# Side-chain swaps in a minibinder for a bacterial CoA-binding domain-containing protein

Our target was a bacterial CoA-binding domain-containing protein.

Target sequence: MAERHFSLEMIEDFLGQKRIAMIGVSRDPKHFSMNLFEELCRRGYDVVPVNPGAPSINGRHCFPRVQDIQPPVKAALLMTPPEITERIIEDCYVAGIKQVWMYRAAGRGAVSMKAVEFCRAKGMQVIPGQCPFMFLPGAAGVHRLHGFFRKITGRYPQHRMAA

Starting binder: NDLRDLRRAYRRFNRYLRRVFRKILALRRRGGGSASEEEAEEIERDLAVLYEYYYAYRRYYRRVRRRLAAQ

Computed backbone of the complex, before any changes:
Amino acid sequence: MAERHFSLEMIEDFLGQKRIAMIGVSRDPKHFSMNLFEELCRRGYDVVPVNPGAPSINGRHCFPRVQDIQPPVKAALLMTPPEITERIIEDCYVAGIKQVWMYRAAGRGAVSMKAVEFCRAKGMQVIPGQCPFMFLPGAAGVHRLHGFFRKITGRYPQHRMAA
Amino acid sequence: NDLRDLRRAYRRFNRYLRRVFRKILALRRRGGGSASEEEAEEIERDLAVLYEYYYAYRRYYRRVRRRLAAQ
């Protein structure tokens, strides 16, 4: 349902940003959010971690709140539980975030429908679900298998219709 | 022993990969658009578990590789 209101072009545009806030990155080296953070950094992204409980992540300065980031960022990847996503989405808007990706592999992930509705009401682009690894070039085969599954079941993001 | 741990992690990942792959191929044979939401969510959960096993295996692999490079 939420997938029908975003496109593959929105995903590609998000992943084309050079500087991305990543909210909810865990310090735990075994946590998936760390795996994603490290992979984005390895690919040359300027990933700005946001976690009020950590002064740094893998030697990068970590901001306590998204609105503290200087210079400001335009794109945020949310790795927070849905109830946290609901609380911080207003901060994202105040910080000037224009593009929001709410991570989801399974279950709810970071997706809150309240936060999605807020984004849409404020004119923020929102990707409610999906895992960035499915769309990053050269990602591991498990992510390609995931994409294949979504393609054959009609759950993969589609191209925007030509104007 | 690091090699034994790596082999065990790979076997667990590979076993689960085959399980998920078979389910997805069965869906393809039926024309994948016929999947119910319940069936699709089951496979999504299976994929999440598969990710956990993959990244665990990858951590063991990197540890072994690092030790070999240090010799």

Every structure and outcome here was predicted by computer, and none has been checked at the bench.

## Round 1: Ile43→Ala

We began in the binder's second helix, where Ile43 rested against the target's Phe149. If I had to sum up the predicted binding after Ile43→Ala in two words, they'd be "far worse". The variant could not be placed reliably on the target. Presumably alanine was too small to cover that aromatic ring.

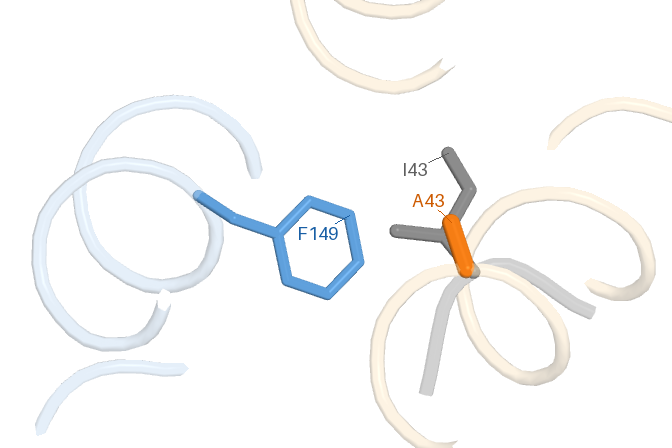
Ile43→Ala laid onto the earlier pose near the target's Phe149, with the old side chain gray, the new one orange and the target blue. These views use one predicted model apiece and draw its polar contacts as dashes; the text follows the consensus of the predictions, so the two can differ.

## Round 2: Tyr55→Leu

Further along, the binder's Tyr55 touched the target's Phe32, Asn35, Phe133 and His143, hydrogen-bonding to the last. Introduced into the binder, Tyr55→Leu gave a severely compromised predicted affinity. Again, no trustworthy arrangement emerged. Leucine lacks both ring and hydroxyl, and either loss could have mattered.

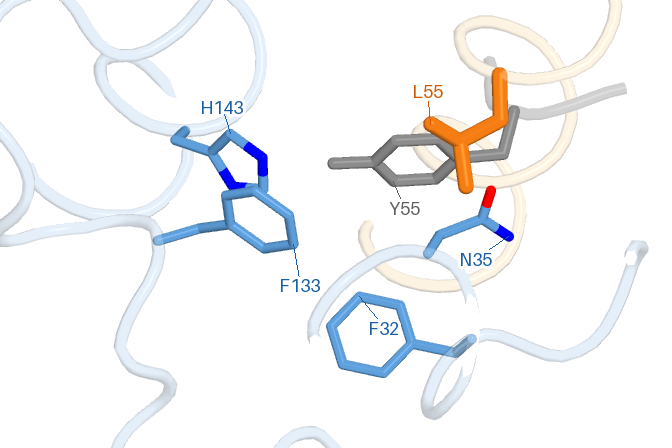
Tyr55→Leu with the target's Phe32, Asn35, Phe133 and His143.

## Round 3: Glu44→Arg

The binder's Glu44 lay against the target's His146 and Phe149, with a hydrogen bond to His146 and a salt bridge to Arg150. The computed effect of Glu44→Arg on binding, judged against the current lead, was a large reduction. The binder shifted, its arginine meeting the target's Gln130, Met134 and Phe135 while its first helix lost hydrophobic contacts. Positive charge was probably unwelcome beside Arg150.

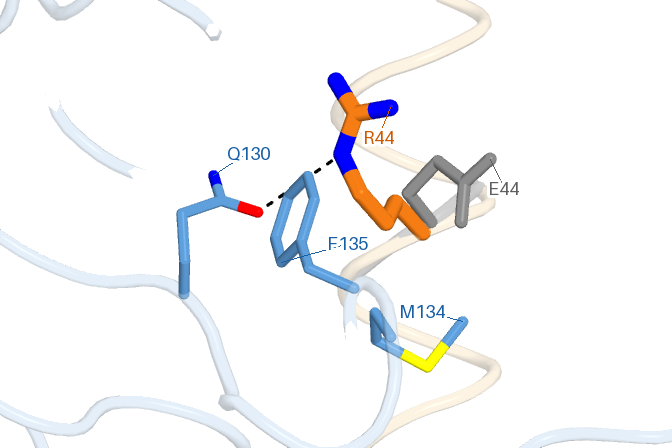
Glu44→Arg with the target's Gln130, Met134 and Phe135, the old binder laid onto the new pose.

## Round 4: Gly32→Met

In the binder's connecting loop, Gly32 only grazed the target's Ile152 and Thr153. With Gly32→Met, the prediction left the current lead as the better binder. Yet methionine settled against Ile152, and contacts appeared elsewhere. Perhaps the loop needed glycine's backbone freedom more than extra contact.

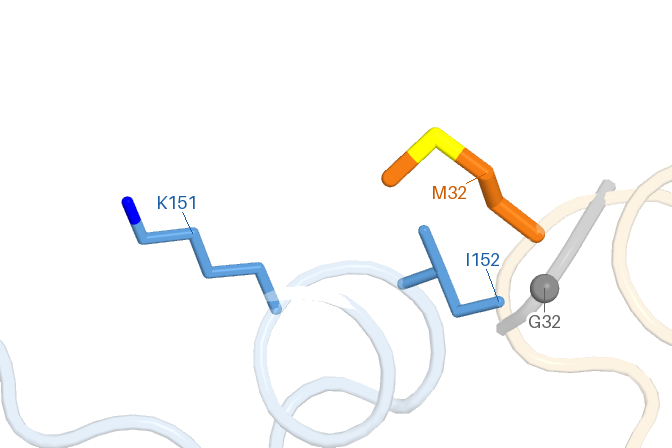
Gly32→Met with the target's Lys151 and Ile152.

## Round 5: Glu44→Phe

Back to Glu44, the binder's partner for the target's His146 and Arg150. Basically, Glu44→Phe pushed predicted binding downward. The ring touched the target's Ala106, His146, Phe149, Arg150 and Arg155, but the hydrogen bond and salt bridge were gone. Broader contact apparently could not replace them.

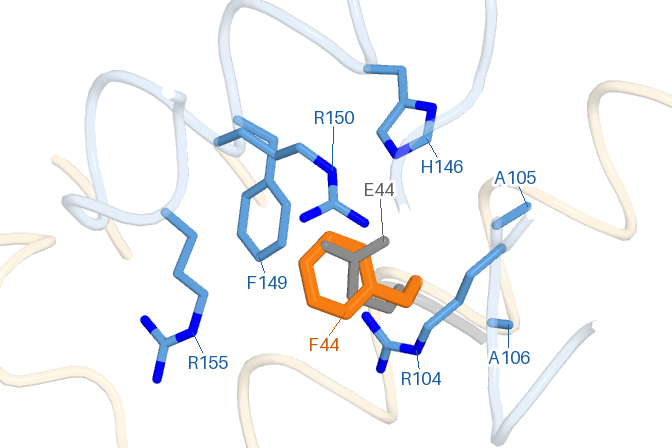
Glu44→Phe with the target's Ala106, His146, Phe149, Arg150 and Arg155.

## Round 6: Leu27→Ile

In the binder's first helix, Leu27 leaned on the target's Phe149. With Leu27→Ile, the binder was expected to hold the target about as before, so the current lead stayed. Isoleucine merely brushed Phe149, and the backbone hydrogen bond from binder Gly33 to target Ile152 disappeared. Similar size and hydrophobicity seemed to be enough here.

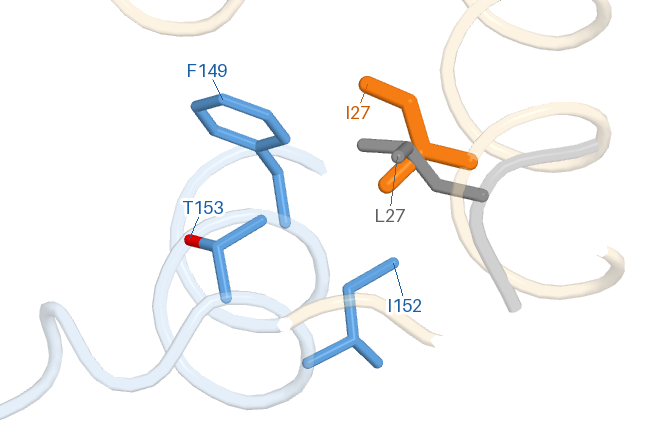
Leu27→Ile with the target's Phe149, Ile152 and Thr153.

## Round 7: Phe13→Ile

Earlier in that helix, the binder's Phe13 met the target's Val142. My summary of predicted binding after Phe13→Ile would be "much worse". Isoleucine found no lasting partner on the target, and the binder's Leu27 came off Phe149. The shorter side chain likely failed to reach across and steady the helix.

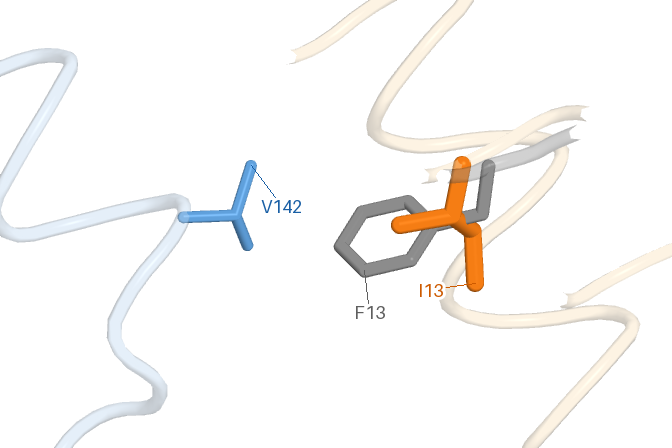
Phe13→Ile with the target's Val142.

## Round 8: Glu44→Gln

Now consider the binder's Glu44 again, with its hydrogen bond to target His146 and salt bridge to Arg150. Once in the binder, Glu44→Gln gave a compromised computed affinity. Glutamine kept that hydrogen bond and added one to the target's Ala105 backbone, but could form no salt bridge. Since the shapes are so alike, this pointed to the negative charge.

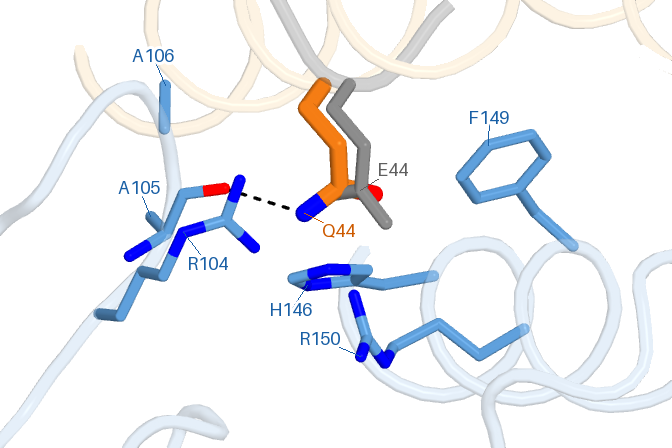
Glu44→Gln with the target's Ala105, Ala106, His146, Phe149 and Arg150.

## Round 9: Phe21→Asp

The binder's Phe21, in the first helix, covered the target's Leu145. Against the current lead, the modelled effect of Phe21→Asp was a steep drop in binding. Aspartate scarcely reached Leu145, the binder moved, and its Glu44 lost the salt bridge to target Arg150. A small charged group probably suited this greasy patch poorly.

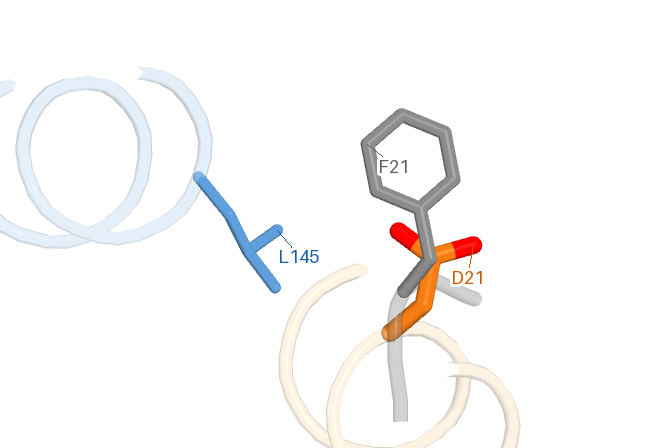
Phe21→Asp with the target's Leu145.

## Round 10: Leu27→Asn

We returned to the binder's Leu27, beside the target's Phe149. After Leu27→Asn, the current lead remained the stronger predicted binder. Asparagine hardly touched Phe149, and binder contacts with the target's Phe148, Ile152 and Arg155 fell away. Isoleucine had also loosened the Phe149 contact, so polarity or poorer helix formation was the likelier cause.

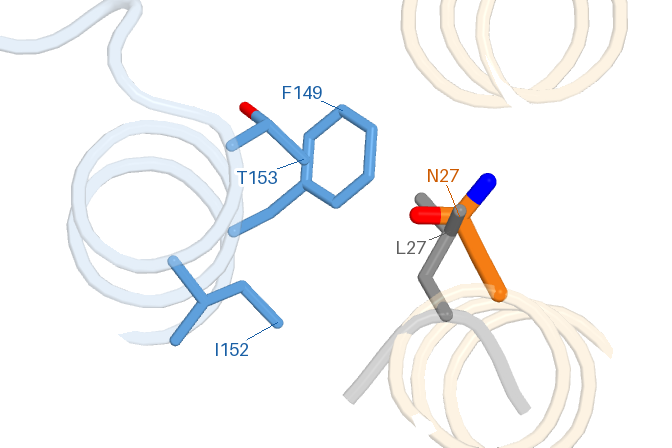
Leu27→Asn with the target's Phe149, Ile152 and Thr153.

## Round 11: Leu17→Pro

The binder's Leu17, within the first helix, just skimmed the target's Leu145. Put simply, Leu17→Pro sent computed binding down. Proline made no stable target contact, and the binder's Phe13 lost target Val142. Proline cannot donate a backbone hydrogen bond, so it plausibly disturbed the helix.

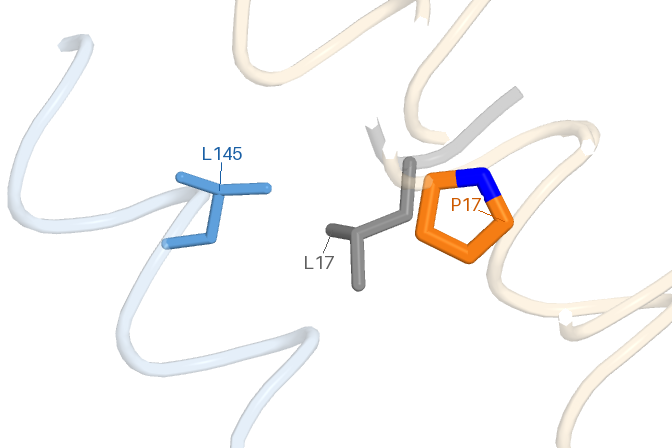
Leu17→Pro with the target's Leu145.

## Round 12: Gly33→Arg

In the loop, the binder's Gly33 hydrogen-bonded to the target's Ile152, backbone to backbone. With Gly33→Arg, the binder was predicted to bind less avidly. That bond survived, so the contacts offered no explanation. Lost flexibility or the target's nearby positive charges might have been responsible.

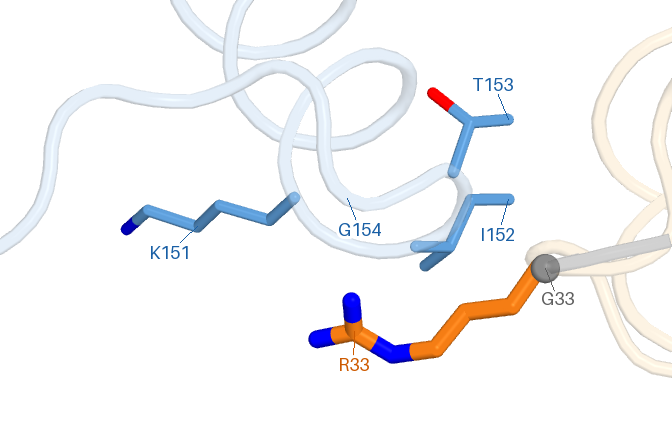
Gly33→Arg with the target's Lys151, Ile152, Thr153 and Gly154.

## Round 13: Gly32→Tyr

Next door, the binder's Gly32 lightly touched the target's Ile152 and Thr153. In a word, predicted binding with Gly32→Tyr was worse. Tyrosine lay against Ile152, but the binder's Gly33 lost its backbone bond and its Arg28 left target Phe148. As with methionine, the loop seemed to prefer glycine to bulk.

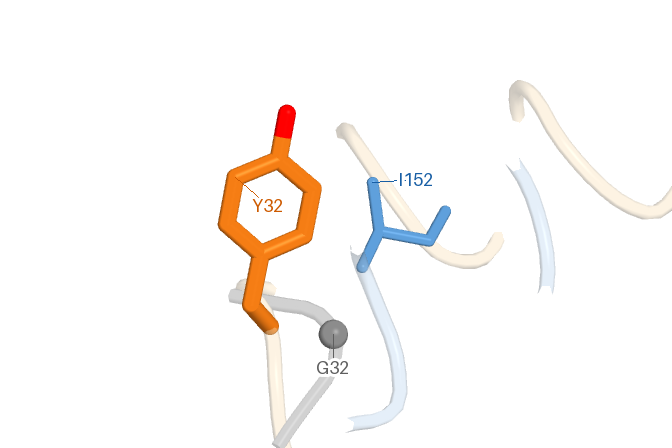
Gly32→Tyr with the target's Ile152.

## Round 14: Arg59→Tyr

Late in the second helix, the binder's Arg59 lay alongside the target's Lys30. Introducing Arg59→Tyr improved the predicted affinity, and this variant became the current lead. Tyrosine contacted both Pro29 and Lys30 in that target loop, while the binder's Glu41 gained a hydrogen bond to the target's Gly107 backbone. A ring can nestle against proline and lysine's hydrocarbon stem, and removing a positive charge near lysine may also have helped.

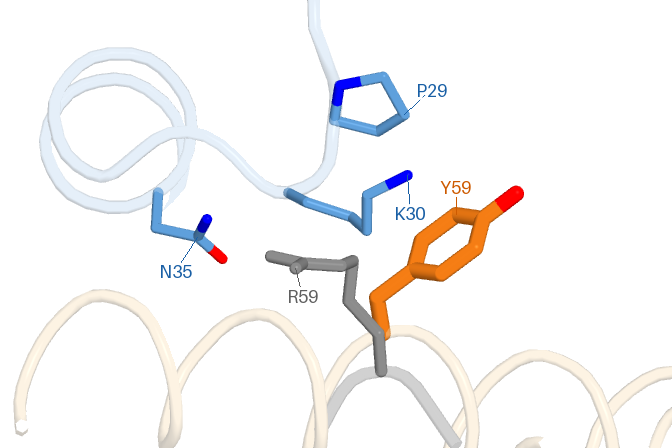
Arg59→Tyr with the target's Pro29, Lys30 and Asn35.

## Round 15: Tyr60→Phe

The binder's neighboring Tyr60 also touched the target's Lys30. Judged against the current lead, now carrying Tyr59, the predicted effect of Tyr60→Phe on binding was neutral, and tyrosine stayed. Phenylalanine preserved the contact, suggesting that the hydroxyl added little.

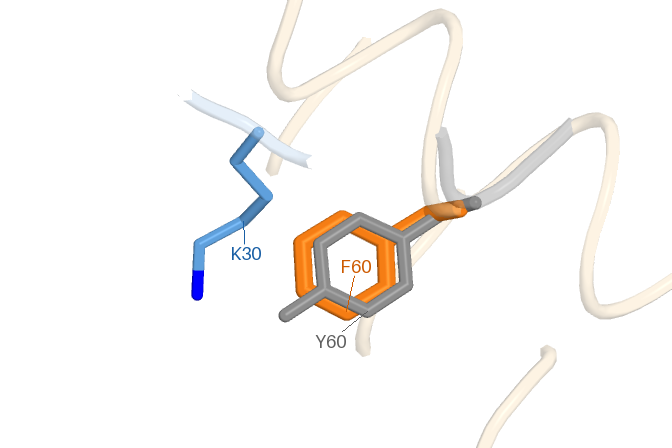
Tyr60→Phe with the target's Lys30.

## Round 16: Val20→Leu

Back in the first helix, the binder's Val20 had only slight contact with the target's Leu145. With Val20→Leu, the current lead stayed far ahead in predicted binding. Leucine reached the target's Phe149, while the binder's Arg28 lost Phe148. That hardly explained so large a drop, though the bigger side chain may have crowded its neighbors.

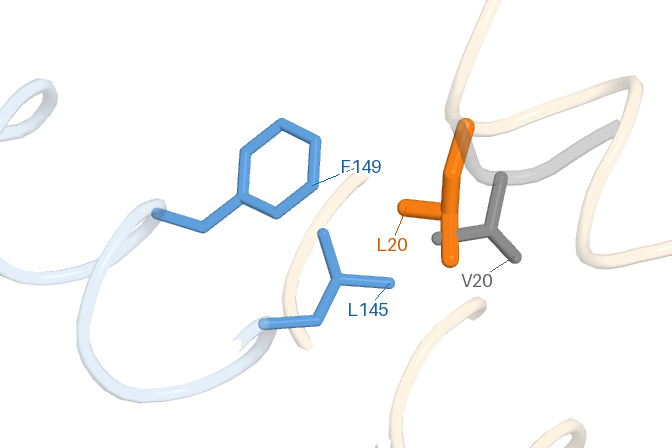
Val20→Leu with the target's Leu145 and Phe149.

## Round 17: Glu44→Asp

In the current lead, Glu44 touched the target's Ala106 and Phe149, hydrogen-bonded to His146, and formed salt bridges with Arg150 and Arg155. Basically, Glu44→Asp moved predicted binding nowhere, so glutamate remained. Aspartate kept the His146 bond and paired with the target's Arg104 and Arg150. Taken with arginine, phenylalanine and glutamine, this suggested that negative charge mattered more than length.

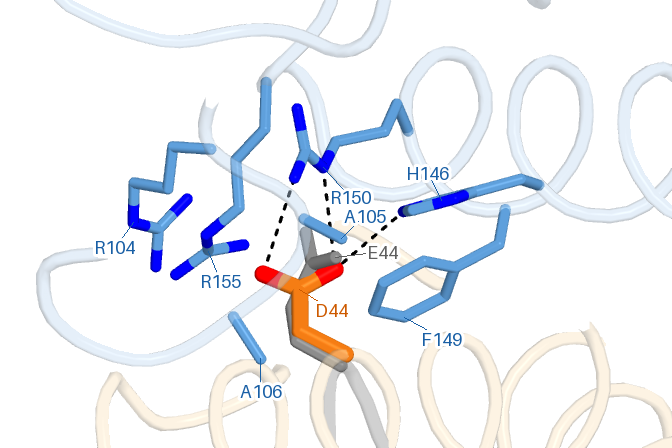
Glu44→Asp with the target's Arg104, Ala106, His146, Arg150 and Arg155.

## Round 18: Tyr51→Ile

Midway along the second helix, the binder's Tyr51 touched the target's Phe32, Ala105, Val142, His143 and His146, hydrogen-bonding to both histidines. With Tyr51→Ile, the binder was expected to bind more avidly, and it became the current lead. Isoleucine gave up the hydrogen bonds and Ala105 but kept the other contacts, while the binder's Leu47 gained target Leu145. A compact hydrophobic group may have let the helix sit more snugly.

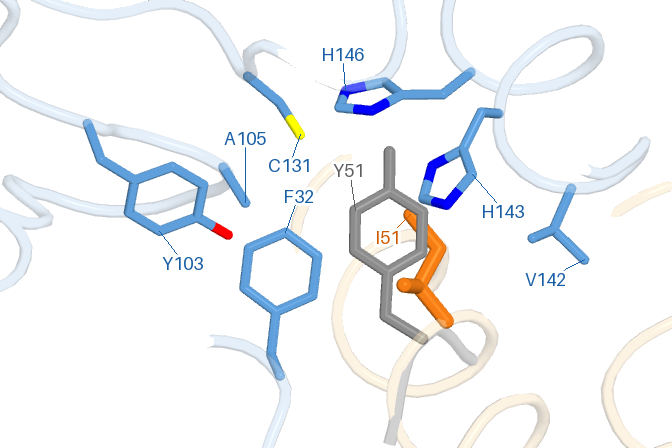
Tyr51→Ile with the target's Phe32, Ala105, Val142, His143 and His146.

## Round 19: Leu47→Ile

One turn away, the binder's Leu47 rested on the target's Leu145, His146 and Phe149. My one-word summary of Leu47→Ile's predicted effect would be "neutral", and leucine stayed. Isoleucine lost Leu145 but held His146 and Phe149, which apparently sufficed.

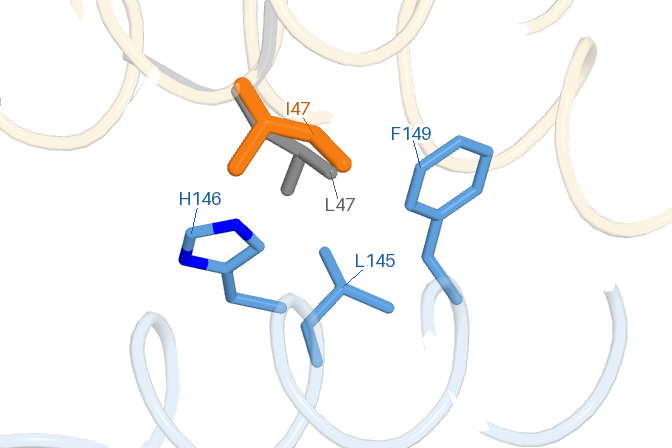
Leu47→Ile with the target's Leu145, His146 and Phe149.

## What the predictions favor

The best design carried Arg59→Tyr and Tyr51→Ile. It had a confidently modelled interface and was predicted to bind better than the starting design.

Final binder: NDLRDLRRAYRRFNRYLRRVFRKILALRRRGGGSASEEEAEEIERDLAVLIEYYYAYRYYYRRVRRRLAAQ

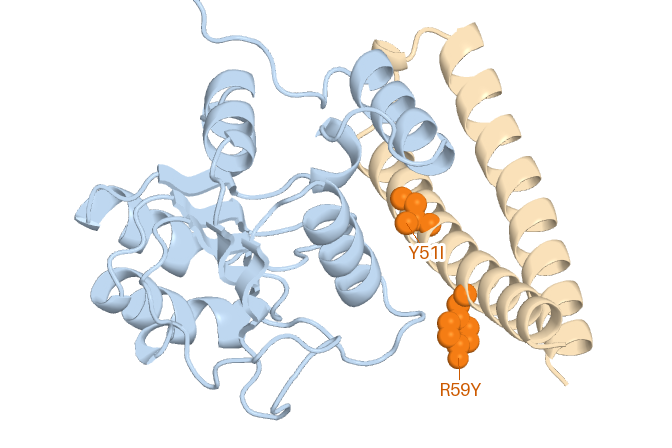
The final complex, with the target pale blue, the binder pale orange and the changed side chains as orange spheres.

So what does this target want? The predictions favor hydrophobic cover over its Val142, Leu145 and Phe149. On the binder, that means Phe13, Phe21 and Ile43, with leucine or isoleucine at 27 and 47. They favor an acid at binder position 44, facing the target's His146 and Arg150. Binder Tyr55 suits the site around target Phe32 and His143, while isoleucine is preferred to tyrosine at 51. Aromatic rings at binder positions 59 and 60 suit the target's loop around Lys30.

The predictions argue against shrinking the binder's Phe13, Ile43 or Tyr55, putting aspartate at 21 or asparagine at 27, and removing or reversing the charge at 44. They also disfavor enlarging its Val20, putting proline in its first helix, and replacing loop glycines 32 and 33 with bulky residues, even when the swap adds a contact.